# An antibody Fv against a plasmid stabilization protein

The target is a plasmid stabilization protein from an unclassified member of the Elusimicrobiota, or possibly one domain of it. Its site is a helical surface where charged side chains surround a small hydrophobic patch.

Target sequence: MYTLAYDRRVRKDLRLIPKPRRIEILEKAEKLAAEPRSFQVEKLIGIEGYRLRIGDYRVLFTIDDRGKLVTVYRVLHRREAYR

Starting Fv: VH: EVQLQESGPSLVKPSQTLSLTCSVTGDSITSHFWSWIRKFPGNKLEYMGYISNDGSTHYHPSLKSRISITRDTSKNQYYLQLNSVTTEDTATYYCARGSQGYWGQGTSVTVSS VL: DIVLTQSPATLSVTPGDSVSLSCRASQSVGKYLHWYQQKSHESPRLLIKYATTRASGIPSRFSGSGSGTDFTLSINSVETEDFGMYFCQQGGSDNDTFGGGTKLEIK

All structures and binding effects here come from computation, not experiment. Numbering runs sequentially along each chain; antibody residues are marked VH or VL, and unmarked residues are the target's.

Initially, VH F33 covers I23 and L26. Salt bridges join VH D54 to R11, VH R97 to E30, VL K31 to E24 and VL D96 to K19. Each mutant is built on the best design so far, the template.

## The third loops

VH G98I replaces a CDR-H3 glycine that has no steady target contact. Compared with the starting template, it ranks higher for predicted binding and is kept. The isoleucine makes no steady contact either, but VH N53 now meets L26, and VH Q100 and VL Y50 lie against E27. The benefit may be indirect, perhaps through a stiffer loop.

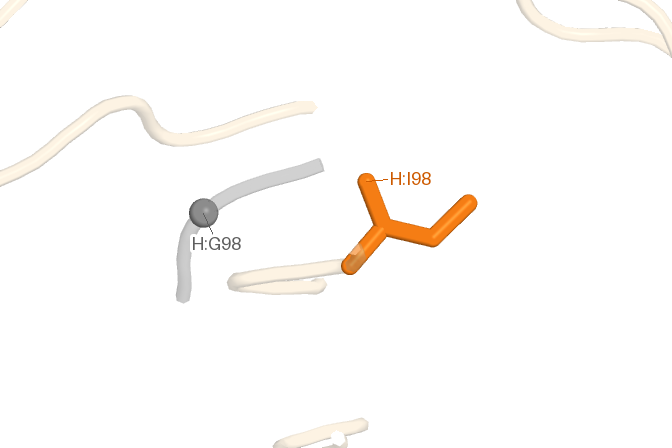
VH G98I, with the old binder laid onto the new pose and no target residue near enough to draw; close-ups show old side chains gray, new ones orange and target residues blue. Each close-up shows one of several predicted models, with close polar atoms joined by dashes; the description keeps to bonds found in a majority of the models.

VL G92N alters a CDR-L3 glycine that grazes P20. Predicted binding is worse than the template's. The asparagine also only grazes P20, so the contacts don't explain the loss.

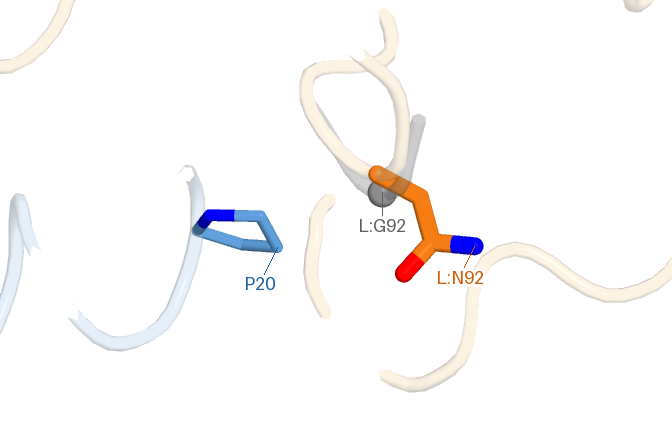
VL G92N beside P20.

## Around the hydrophobic patch

VH H32Q/VL K31N replaces a histidine that touches L26 and hydrogen-bonds to E30, and a lysine that pairs with E24 but sits near R21. Modelled binding comes out about equal, so the template stays. The glutamine keeps the E30 bond, while the asparagine loses touch with the target. Giving up an attraction and a repulsion together may roughly cancel.

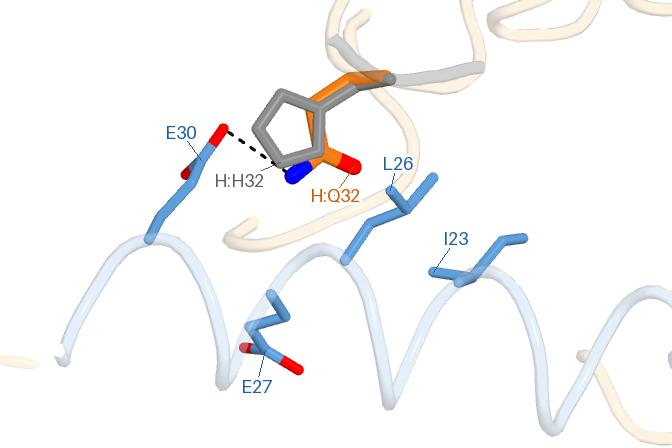
VH H32Q with I23, L26, E27 and E30.

VH Y50Q/Q100I changes a tyrosine resting against K19 and a glutamine resting against E27. The expected effect on affinity is strongly detrimental. Both new residues keep those partners, with VH Q50 hydrogen-bonding to K19, and VL K49 gains a salt bridge to E27. However, the contacts of VH N53 with L26, VL Y50 with E27 and VL S93 with K19 disappear. The interface seems to shift, though either change could be responsible.

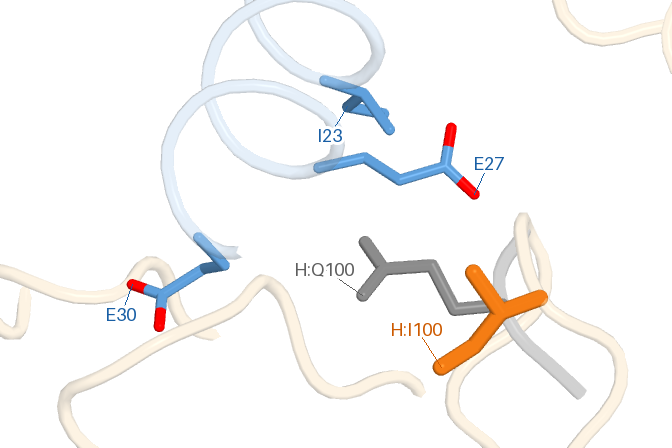
VH Q100I with I23, E27 and E30.

VH H32Q/N53D revisits the histidine at L26 and E30, along with an asparagine touching L26. Once both are introduced, the predicted interaction strengthens, and this becomes the template. VH Q32 makes only light contacts, but VH D53 bridges to R11 and R22 while staying against L26. VH D54 also gains R22, and VH S99 hydrogen-bonds to E27. An extra acid among arginines is a plausible explanation, although neither change is tested alone.

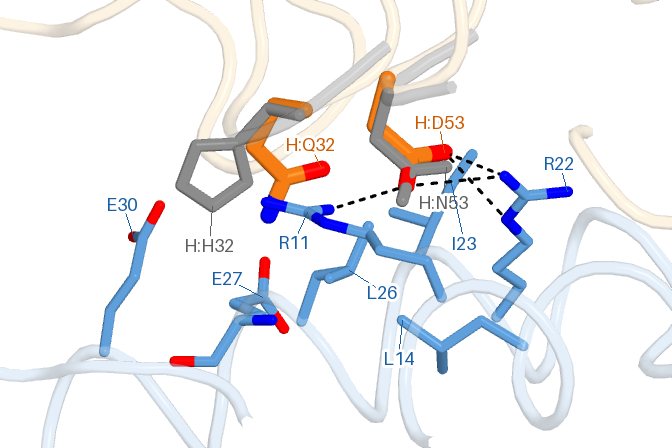
VH H32Q/N53D with R11, L14, R22, I23, L26, E27 and E30.

VH D54G/VL G92K replaces an aspartate bridging R15 and R22, and the glycine near P20. Against the template, it ranks lower for predicted binding. Both bridges vanish, the lysine merely brushes P20, and VH I98 loses a contact it had acquired with I23. The missing acid probably matters, but the earlier change at VL 92 was unfavorable by itself.

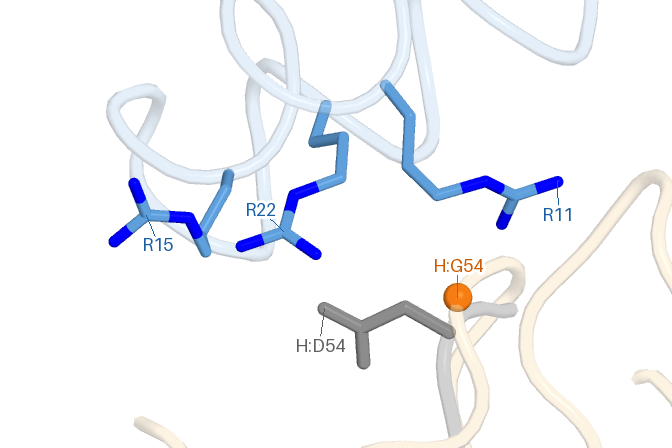
VH D54G with R11, R15 and R22.

## The glutamate side

VL Y50A removes a ring that lies against E27 and hydrogen-bonds to it. The model puts this mutant below the template. Alanine makes no steady contact, and although VH Q32 gains I23, VH I98 leaves I23 and VH S99 loses its E27 bond. The tyrosine apparently both binds E27 and helps seat CDR-H3.

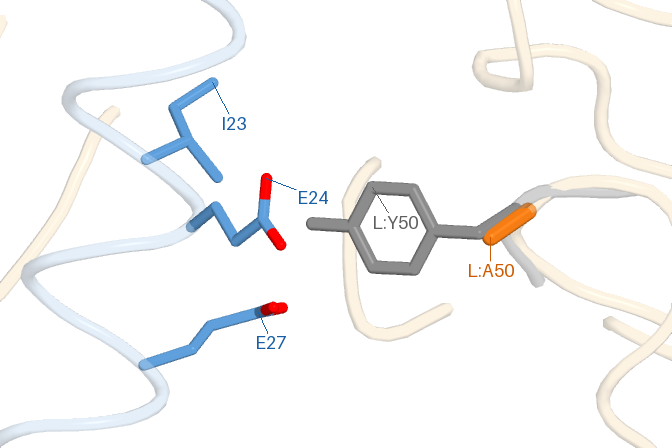
VL Y50A with I23, E24 and E27.

VL K49R changes a framework lysine close to the target's like-charged K31. Computed binding is about level, and the lysine stays. Arginine bridges to E27, but the repulsion remains and VH Q100 loses a hydrogen bond to E27. The glutamate may simply have traded partners.

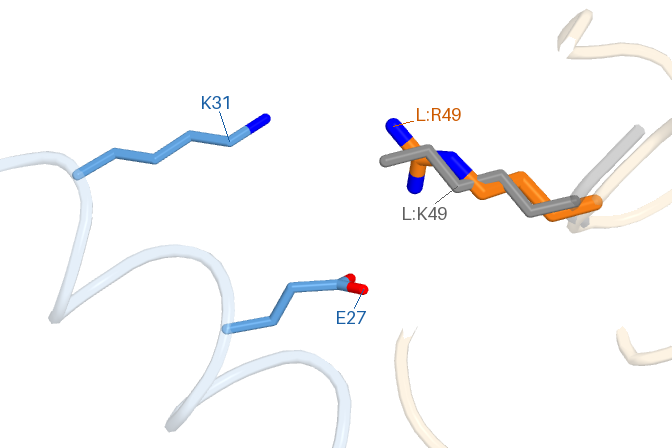
VL K49R with E27 and K31.

VH D27K/W34Y replaces an aspartate near the like-charged E30 and a tryptophan with no steady target contact. The expected effect on affinity is beneficial, and both changes enter the template. The lysine lies against E30, VH Q32 gains contact with I23, and the tyrosine stays off the target. Relief of repulsion is the likely reason, though an indirect contribution from VH Y34 remains possible.

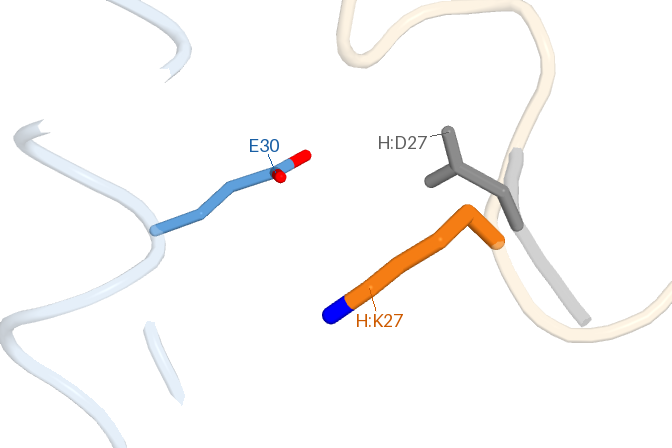
VH D27K beside E30.

## Both flanks of the site

VH D54K/VL G91A changes the aspartate bridging R15 and R22, and a glycine skimming K19 and P20. The predicted interaction weakens sharply. No reliable pose emerges, so new contacts cannot be read. A lysine facing arginines should be repelled, but the alanine might also crowd CDR-L3.

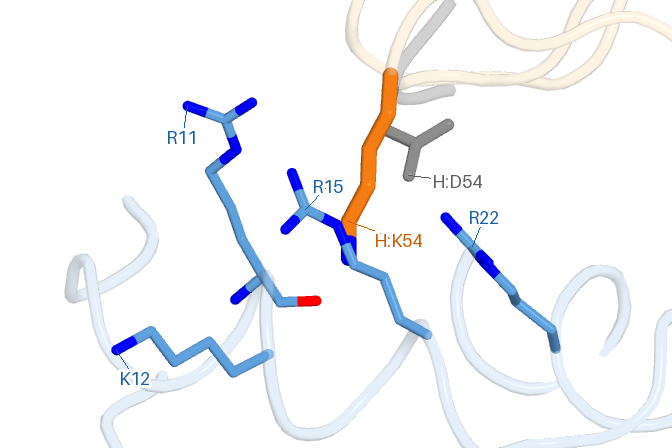
VH D54K laid onto the template's pose, with R11, K12, R15 and R22.

VH Q32K/VL Y50I replaces a glutamine that touches I23 and L26 and bonds to the I23 backbone, and the tyrosine contacting E24 and E27. It ranks far below the template for predicted binding. VH K32 bonds to the L26 backbone and, like VH K27, bridges to E30, while VH S31 and VH R97 lose that glutamate. The isoleucine only grazes E24, and VH I98 leaves I23. Too many cations may be competing for E30, on top of the lost tyrosine.

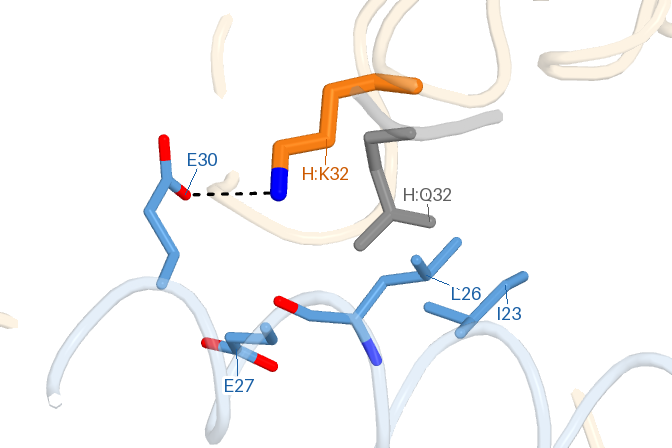
VH Q32K with I23, L26, E27 and E30.

VH D53Y changes the aspartate that pairs with R22 and touches L26. Modelled binding is much worse. The ring reaches Y6, L14 and L26, but the R22 bridge goes, as do both bridges from VH D54 and the VH Q32 contact with I23. Added hydrophobic contact apparently cannot repay the disrupted charge network.

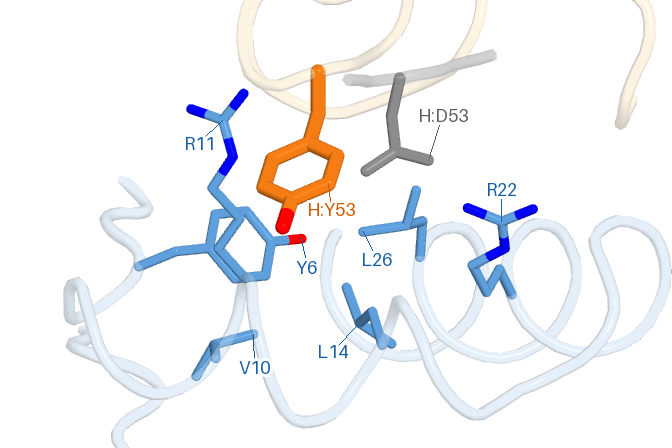
VH D53Y with Y6, V10, R11, L14, R22 and L26.

## The VH loops and their neighbors

VH S31V/S99L replaces a serine hydrogen-bonded to E30 and another that brushes I23. Predicted binding comes out weaker than the template's. Both larger side chains make only glancing contacts. VH T30 and VH D53 gain bonds to R11, but VL Y32 loses its bond to E24. The pair seems to give up hydrogen bonds to glutamates without burying much in return.

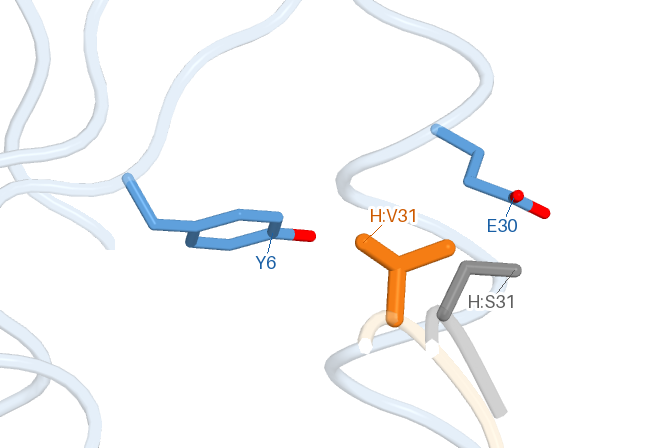
VH S31V with Y6 and E30.

VH Q100S shortens a glutamine that now only skims E27. No real effect on affinity is expected, and the template stands. Serine makes no steady contact, suggesting that this position contributes little here.

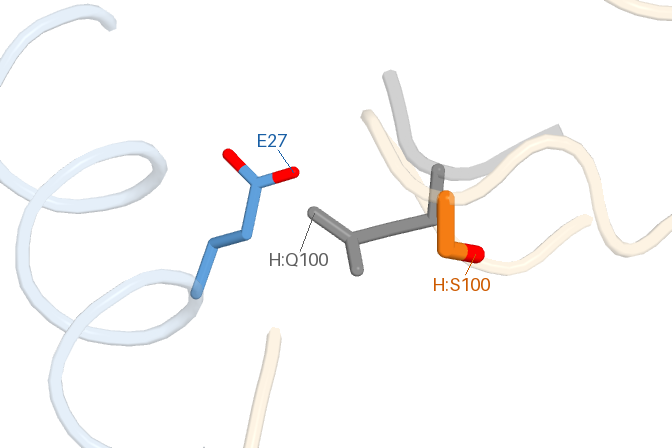
VH Q100S beside E27.

VH S52N/D53S changes a serine grazing R22 and the aspartate at R22 and L26. With both in place, the computed interaction weakens greatly. The asparagine still grazes R22, the new serine hardly reaches L26, and neither VH 53 nor VH D54 now bridges to R22. This again suggests that the two acids work together, though the asparagine may share the blame.

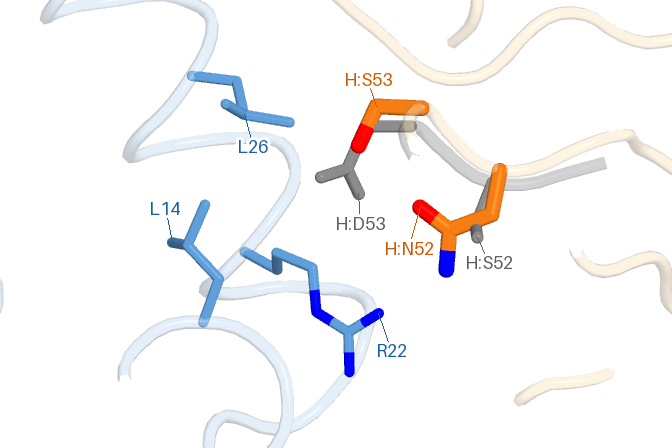
VH S52N/D53S with L14, R22 and L26.

VH D53T/VL Y50R replaces that same aspartate and the tyrosine at E24 and E27. Relative to the template, it ranks lower for predicted binding. Arginine bridges to both glutamates but approaches K28, while threonine only brushes L26 and both R22 bridges are lost. The new ion pairs apparently fail to cover those costs, and the arginine's own effect is unresolved.

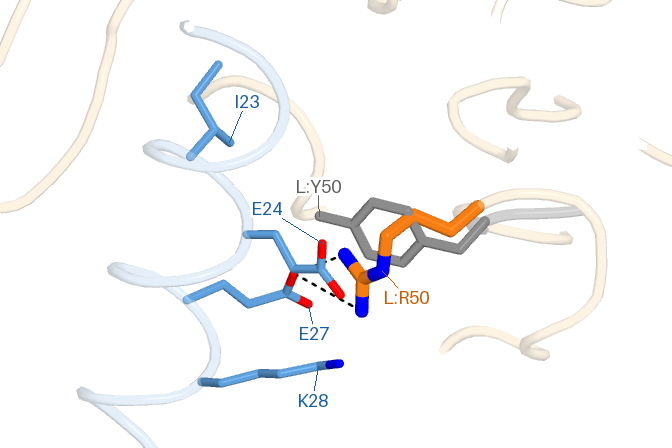
VL Y50R with I23, E24, E27 and K28.

## What the target wants

The best design carries VH D27K/H32Q/W34Y/N53D/G98I. Its modelled interface is confident, and it is predicted to bind far better than the start.

Final Fv: VH: EVQLQESGPSLVKPSQTLSLTCSVTGKSITSQFYSWIRKFPGNKLEYMGYISDDGSTHYHPSLKSRISITRDTSKNQYYLQLNSVTTEDTATYYCARISQGYWGQGTSVTVSS VL: DIVLTQSPATLSVTPGDSVSLSCRASQSVGKYLHWYQQKSHESPRLLIKYATTRASGIPSRFSGSGSGTDFTLSINSVETEDFGMYFCQQGGSDNDTFGGGTKLEIK

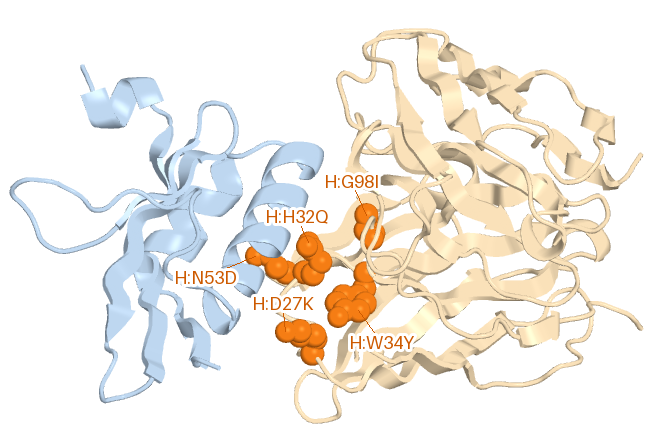
The final complex, with the target pale blue, the Fv pale orange and side chains that differ from the start as orange spheres.

The predictions favor a covered hydrophobic center with matched charges on either side. VH F33, VH Q32 and VH I98 cover the I23 and L26 patch. R15 and R22 call for aspartates at VH 53 and 54: every mutant that gives up either fares worse. K19 is held by VH Y50, VL S93 and VL D96, although these are never tested singly.

Across the site, E30 suits VH R97, the VH S31 hydroxyl and a lysine rather than an acid at VH 27. E24 and E27 suit the hydrogen-bonding rings of VL Y32 and especially VL Y50, supported by VL K31 and VL K49. VH 100 tolerates serine, and VL 49 takes lysine or arginine.

The predictions argue against bulk at VH 53, positive charge at VH 54, replacing the glycine at VL 92 and, less certainly, enlarging VL 91 or crowding E30 with another cation. A new salt bridge is no guarantee of improvement when it displaces an existing contact.